# Nanobody design against a DUF5615 family PIN-like protein

Target, a bacterial DUF5615 family PIN-like protein: MRWLADECVSASLVAALRADGHDVLYVAEMAAGMSDADVVTMAATDGRLLLTEDKDFGELTVRFGRAVPGLVLLRIDPTNAKL

Starting nanobody, numbered sequentially along the chain: QVQLQESGGGLVQPGGSLRLSCAASGDISGLLMLGWYRQSPGKQRELVATISSSGSTAHVYSVKGRFTISRENAKNAWYLQMNSLKPEDTGVYYCHAAILGLPDSWGQGTQVTVSS

Predicted structure:
């Protein structure tokens, strides 16, 4: 799977996905801070599933309509290192 | 409709530098993000760096500290400064624009070859 993990996603979760053979771009490694719109645009352009804890990304992906392949929303515990 | 034209590619020795340029023609008032991508032989095209309409930049980890994306002030021109080049940086580099309400625009690519 090809992922874009937004800055709020834990480094432990990113490491776990990479250990399972997933291709993960991690915003915290790439930029000091991207706006939510920039993150959505990057995921759409690069054809990546967007991994985030922020439900506001749902509204942004609707505005772009066909921009992202998928959105995975982490709802419950941002500190949970296990999938 | 927006058209993109890359330039600045070439052959360079390891440790060398190149500056790629991307010029946009047409109406870019809806520009969300401009990016540089590269395609190495036998691989899929991959993201290298982006700059947003507000000027925020992002660089993939493999080029962090070596490559810098920038925009020429008040112009429809963008650059990728590539320093400390390595053989693994070899590939075709493409400029890409994401524009609100329009299909994405891609340049035709410029070849970068890093060879000892």
């Amino acid at each position: 799977m090809r992922w874009l993990a937004d800055e709020c996603v834990s480094a432990s979760l990113v490491a776990a996905l990479r250990a399972d053979g997933h291709d993960v771009l991690y915003v915290a490694e790439m930029a000091a801070g991207m706006s939510d719109a920039d993150v959505v645009t990057m995921a759409a352009t690069d054809g990546r599933l967007l991994l985030t804890e922020d439900k506001d990304f749902g509204e942004l992906t609707v505005r772009f309509g066909r921009a992202v392949p998928g959105l995975v929303l982490l709802r419950i515990d941002p500190t949970n290192a296990k999938l | 409709q927006v058209q993109l034209q890359e330039s600045g590619g070439g052959l360079v020795q390891p440790g060398g530098s190149l500056r790629l340029s991307c010029a946009a023609s047409g109406d870019i008032s809806g520009l969300l993000m401009l990016g540089w991508y590269r395609q190495s032989p036998g691989k899929q095209r991959e993201l290298v760096a982006t700059i947003s309409s507000s000027g925020s930049t992002a660089h993939v980890y493999s080029v962090k500290g070596r490559f810098t994306i920038s925009r020429e002030n008040a112009k429809n021109a963008w650059y990728l400064q590539m320093n400390s080049l390595k053989p693994e940086d070899t590939g075709v580099y493409y400029c890409h624009a994401a524009i609100l309400g329009l299909p994405d625009s891609w340049g035709q690519g410029t070849q970068v070859t890093v060879s000892s």

All structures and effects on binding described here come from computation, not from experiment.

## The three CDR loops

The substitution L100->A, in the binder's CDR3, is predicted to improve binding. The leucine only grazes target F64, and the alanine makes no lasting contact. The large side chain appears dispensable, though the contacts do not explain the gain. A100 is carried forward.

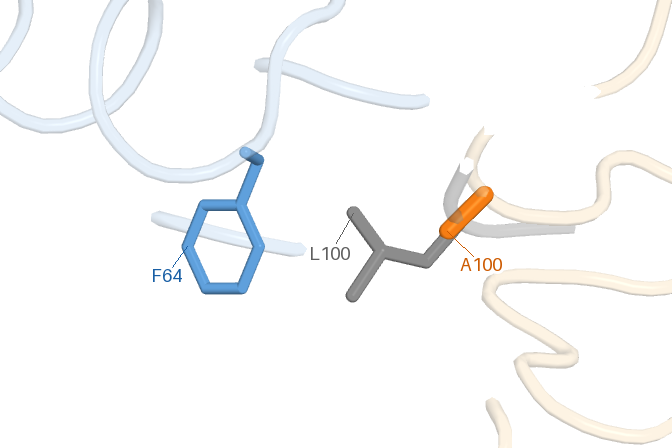
L100->A near target F64, with the old side chain in gray, the new one in orange and target residues in blue. Throughout, dashed lines are the polar contacts of just the one model drawn; the description keeps to bonds found in a majority of the models.

With L32->F in CDR1 and T57->M in CDR2, predicted binding is much weaker than for the best design so far. Binder L32 lies lightly against target D38, T41, F64 and R66, while T57 brushes target M30 and A31. The variant cannot be placed reliably on the target. Either larger side chain might crowd its neighbors, and neither is kept.

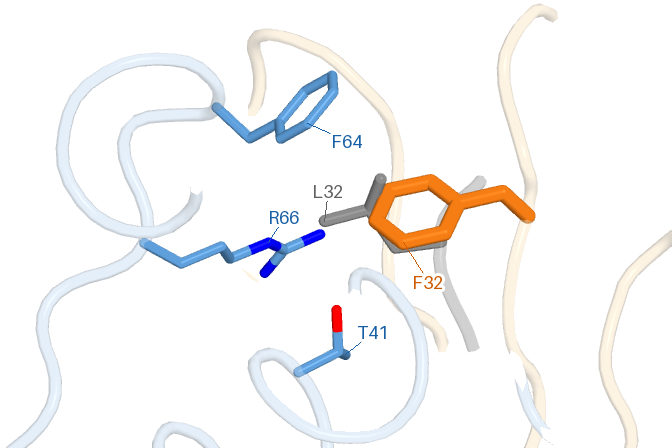
L32->F with target T41, F64 and R66.

Pairing S52->R with S56->G in CDR2 gives a predicted loss, and both are dropped. The serines make faint contact with target D38 and G33, respectively. Arginine could in principle pair with the aspartate, but no dependable binding geometry emerges. Its bulk or the glycine's added flexibility could be responsible.

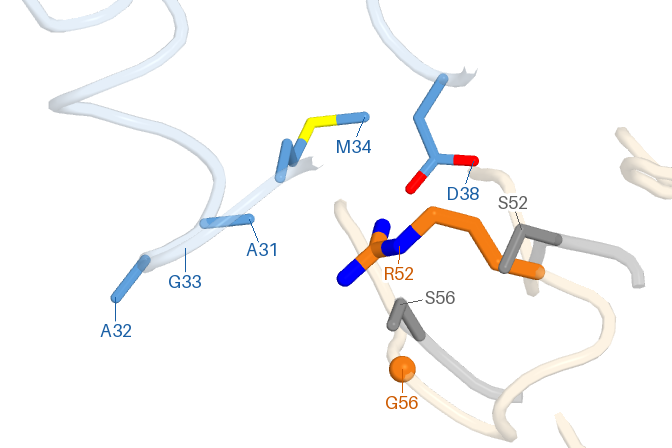
S52->R and S56->G beside target A31 to M34 and D38.

L32->Q leaves predicted binding essentially unchanged. Like the leucine, the glutamine only skims target D38, T41 and F64, and the slight contact with R66 disappears. A polar side chain is tolerated, but its amide finds no hydrogen bond in this model. The best design so far keeps L32.

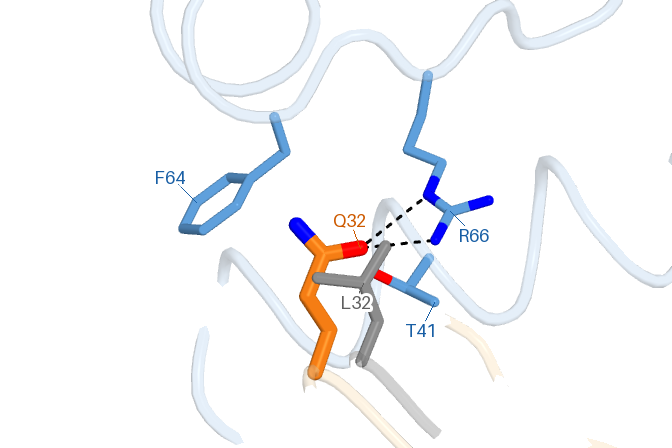
L32->Q with target T41, F64 and R66.

## CDR1 and CDR2 at the target's D38 helix and preceding loop

M33->L in CDR1 is predicted to impair binding. The methionine rests against D38 and T41 on a target helix, whereas the leucine contacts T41 and M42. Elsewhere, binder S56 gains a hydrogen bond to the target G33 backbone and A58 meets target A31 and M34, while L47 loses target M42. The new contacts do not rescue the variant, perhaps because a branched side chain fits the helix less well than flexible methionine. M33 stays.

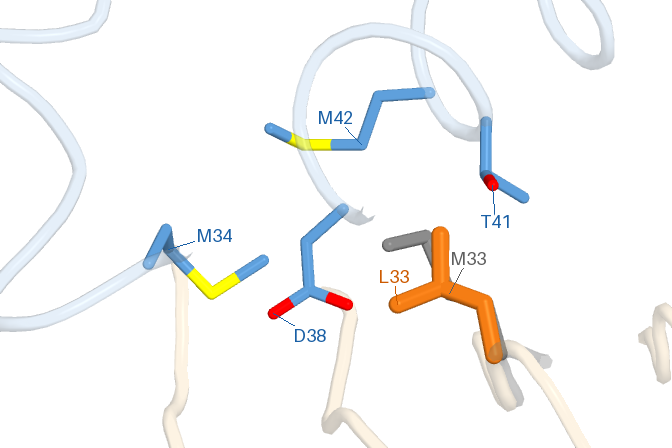
M33->L among target M34, D38, T41 and M42.

A large predicted loss follows when L32->F is combined with M33->Q. The binder's original pair covers target D38 and T41, and without it the complex has no trustworthy arrangement. Glutamine is about as long as methionine but polar, which may suit this spot poorly. However, the earlier variant containing F32 also fared badly, so Q33 cannot be singled out. Both are discarded.

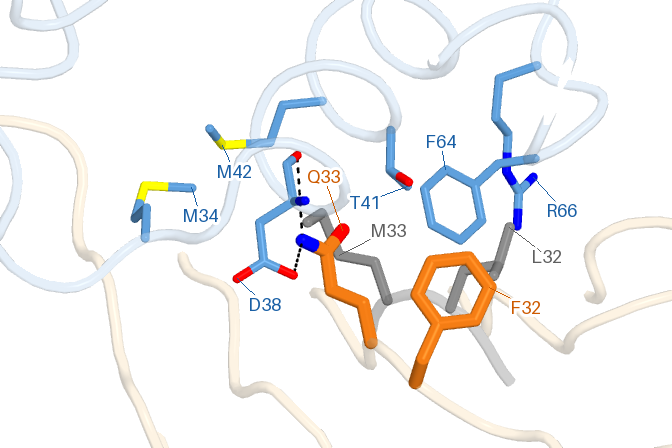
L32->F and M33->Q with target M34, D38, T41, M42, F64 and R66.

Predicted binding is stronger with S56->P in CDR2. The serine hardly reaches target G33, but the proline ring settles against both G33 and M34 in the target loop. Proline offers a compact nonpolar surface and restricts the backbone, which may help CDR2 hold its shape against that loop. Although binder L47 loses contact with target M42, this becomes the best design so far.

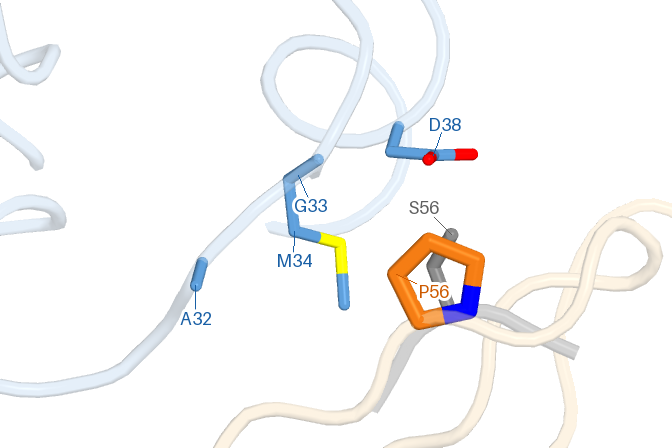
S56->P beside target A32, G33, M34 and D38.

M33->V is predicted to impair binding severely. In the best design so far, the methionine spans target D38, T41 and M42, and with valine the binder's placement becomes uncertain. A short, branched side chain probably cannot cover the same surface. Together with the leucine result, this suggests that hydrophobicity alone is not enough, and M33 is retained.

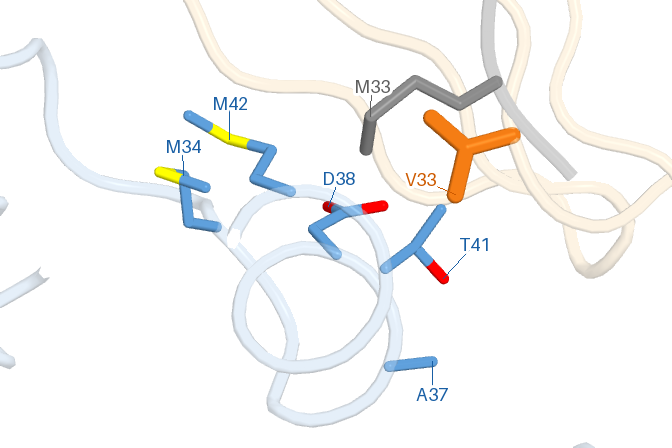
M33->V with target M34, A37, D38, T41 and M42.

## Around target T41, M42, T45 and R66

Making T50->V in CDR2 together with D104->A in CDR3 leaves predicted binding far weaker. Valine touches target M42 lightly, as threonine does, but loses the faint contact with M34. Alanine gives up D104's salt bridge to target R66 and its hydrogen bond to T45. Binder framework residues also pull away, Y37 and W106 from target T45 and L47 from L25. The missing carboxylate is a plausible cause, although it is not tested alone. Neither substitution is kept.

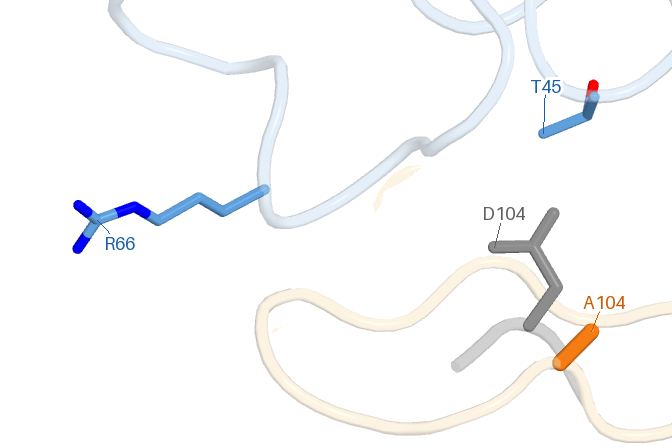
D104->A with target T45 and R66.

L32->Q with A58->G in CDR2 yields a predicted gain. Where the leucine makes only glancing contact, the glutamine now hydrogen-bonds to target D38, T41, R66 and the A37 backbone. Its amide can both donate and accept, which suits this mixed polar patch. Glycine trades the alanine's packing against target M30 and A31 for looser contact. Binder M33, L47 and T50 gain packing with target M34, D46 and M42, respectively, while L47 loses L25 and D104 loses its hydrogen bond to T45.

Q32 alone made no difference earlier, so the smaller residue at 58, the proline now at 56, or both may let it engage. Q32 and G58 are carried forward.

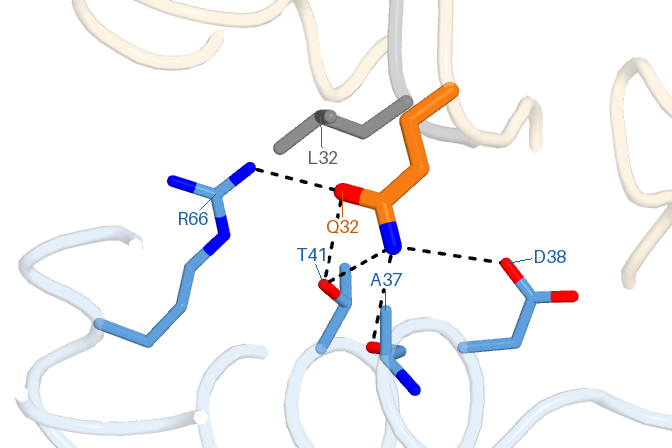
L32->Q with target A37, D38, T41 and R66.

The CDR2 pair T50->Y and T57->I produces a large predicted loss. Tyrosine adds target M34 to the threonine's contact with M42, while isoleucine keeps only a slight touch on A31. Binder Q44 and D104 gain hydrogen bonds to target R2 and T45, and L47 regains M42, but Q32 loses its bonds to A37, D38 and T41. Added bulk may shift the binder enough to break that network. Both threonines stay.

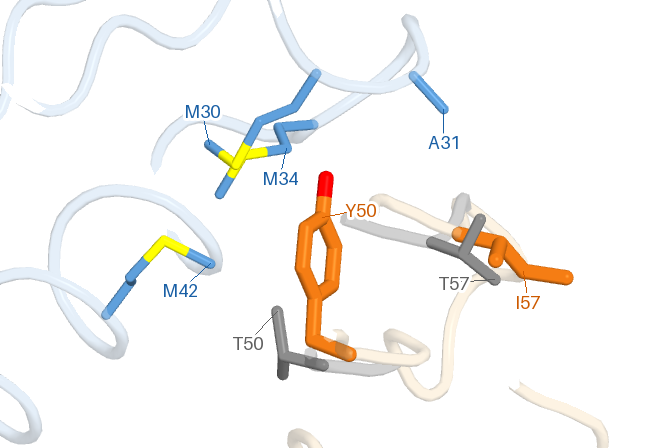
T50->Y and T57->I with target M30, A31, M34 and M42.

S52->G weakens predicted binding. In the best design so far, the serine hydrogen-bonds to target D38, whereas glycine merely brushes D38 and M34. The backbone of binder S53 bonds to D38 instead and L47 meets target M42, but Q32 again loses A37, D38 and T41. The serine hydroxyl may therefore help position CDR1 as well as making its own bond. S52 is retained.

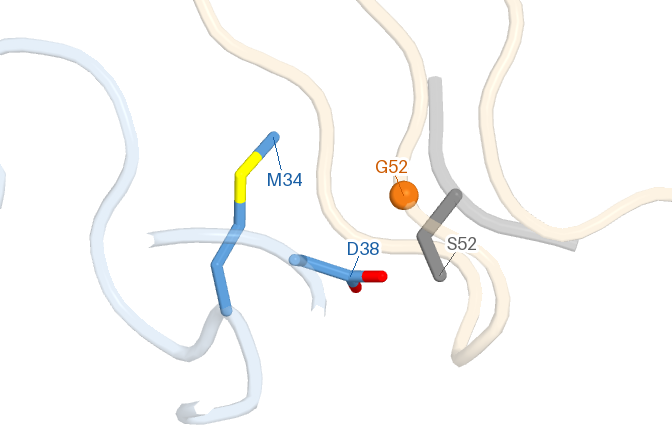
S52->G near target M34 and D38.

Predicted binding falls sharply with T50->K. The threonine sits against target M42, and the lysine variant has no well-defined position on the target. A long, charged side chain is probably hard to accommodate beside this nonpolar residue, so T50 remains.

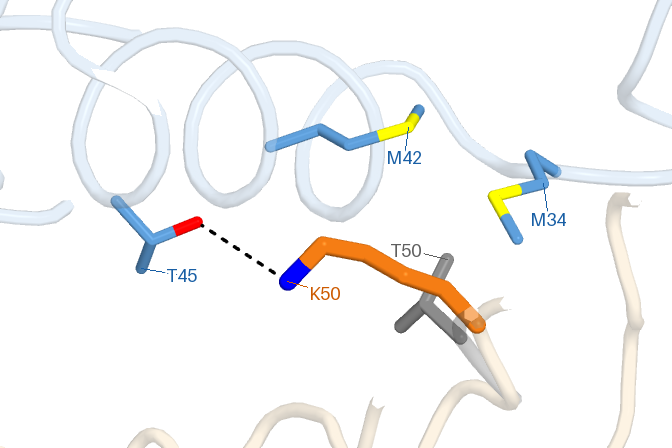
T50->K with target M34, M42 and T45.

## CDR3 beside target R66

Together, I99->F and A100->D are predicted to improve binding. Neither original residue holds a steady contact with the target. Afterward, the backbone of F99 hydrogen-bonds to target R66, while D100 still has no partner. No new side-chain contact appears, so the pair may act by adjusting the shape of CDR3, and the credit cannot be divided. Both join the best design so far.

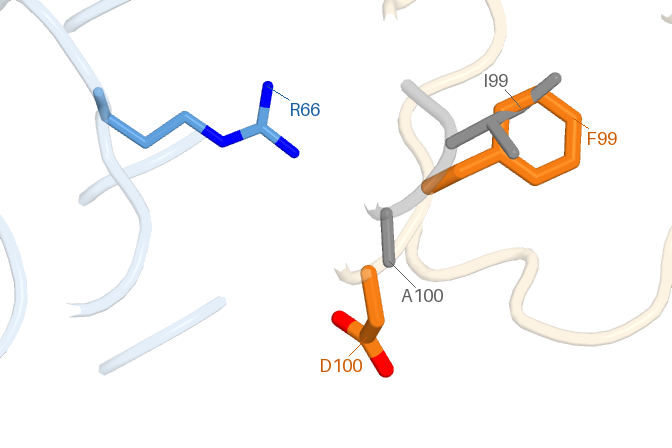
I99->F and A100->D near target R66.

A98->I causes a large predicted loss. The alanine lies just within reach of target T41 and R66, and the isoleucine presses against T41 and T45, while binder Q44 loses contact with target R2. The added packing brings no net benefit. The contacts leave the size of the loss unexplained, though the space may suit only a small residue. A98 stays.

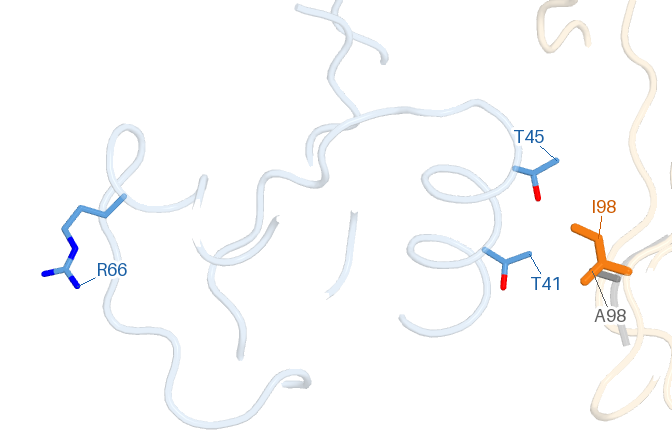
A98->I with target T41, T45 and R66.

## The D38–R66 patch and the M30 edge

With Q32->E and S52->T, predicted binding is much weaker. Glutamate forms a salt bridge with target R66 but gives up the glutamine's hydrogen bonds to A37, D38 and T41. Threonine keeps the serine's bond to D38 and adds packing against target M34 and D38. Binder Y37 gains a hydrogen bond to target D46 but loses T45, and M33 and Q44 lose M34 and R2. Glutamate lacks the amide's donor group and brings negative charge near D38, making it a likely but unproven cause. The pair is dropped.

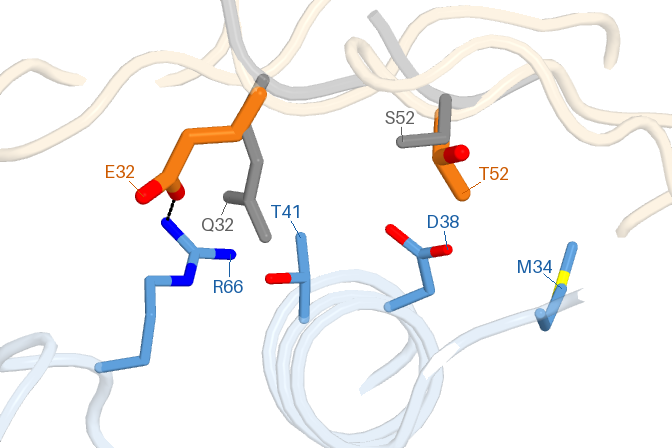
Q32->E and S52->T with target M34, D38, T41 and R66, the old binder overlaid on the new pose.

Combining G58->S with D104->E is predicted to impair binding greatly. Serine makes firmer contact with target M30 than glycine does, but no longer reaches A31 or M34. The longer glutamate loses the salt bridge to target R66 and only grazes T45. Binder L47 regains target L25, but M33 and P56 both lose M34, and Q44 loses R2. Either extra bulk at 58 or a misplaced charge at 104 could account for this, and neither is kept.

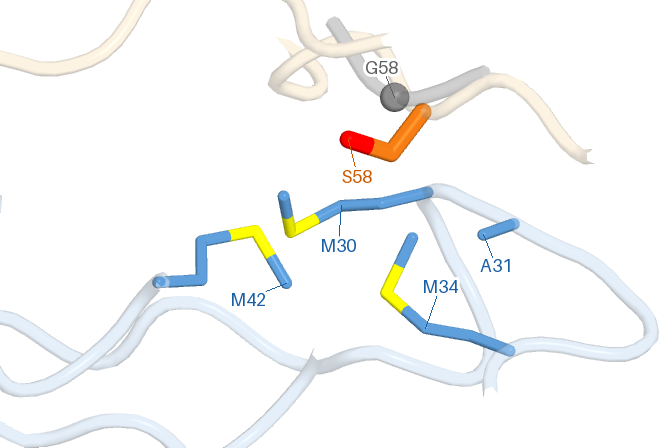
G58->S with target M30, A31, M34 and M42.

## The whole interface

The best design overall carries L32->Q, S56->P, A58->G, I99->F and L100->D, the last by way of alanine. Its predicted binding is far stronger than that of the starting nanobody, and its interface is modeled with moderate confidence.

Final sequence: QVQLQESGGGLVQPGGSLRLSCAASGDISGLQMLGWYRQSPGKQRELVATISSSGPTGHVYSVKGRFTISRENAKNAWYLQMNSLKPEDTGVYYCHAAFDGLPDSWGQGTQVTVSS

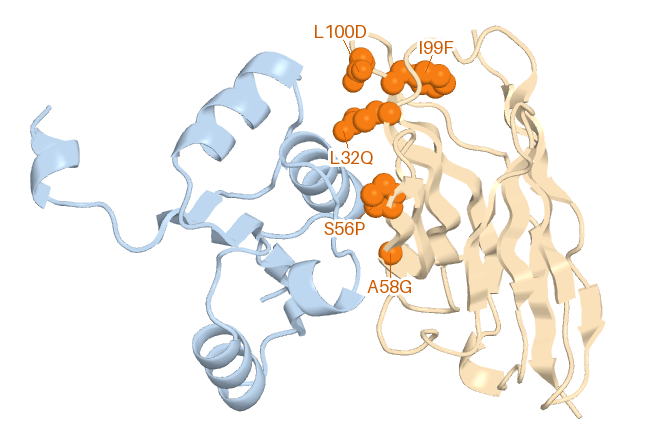
The final complex, with the target in pale blue, the binder in pale orange and side chains that differ from the start as orange spheres.

Along the target helix from A37 to D46, the predictions favor a flexible, nonpolar methionine at binder position 33, a neutral amide at 32 and a small hydroxyl at 52 for D38. Position 50, against target M42, does best with its threonine. At the target loop from A31 to M34, they favor proline at 56 and, in combination with Q32, glycine at 58. Beside target R66, they favor aspartate at 104, a small residue at 98 and the F99–D100 pair.

Positions that are never varied also carry the modeled interface. Binder Y37, H96 and W106 cover target T45, and L47 meets D46. Binder H59 forms a backbone hydrogen bond with target M30, while Y61 contacts R18, L25, Y26, E29 and M30.

The predictions argue against branched replacements for M33, lysine at 50, glycine at 52 and isoleucine at 98. Variants containing F32 or E32, or replacing T57 or D104, also fare poorly, though always alongside a second substitution. Above all, they disfavor extra packing or a new salt bridge that comes at the expense of Q32's hydrogen bonds.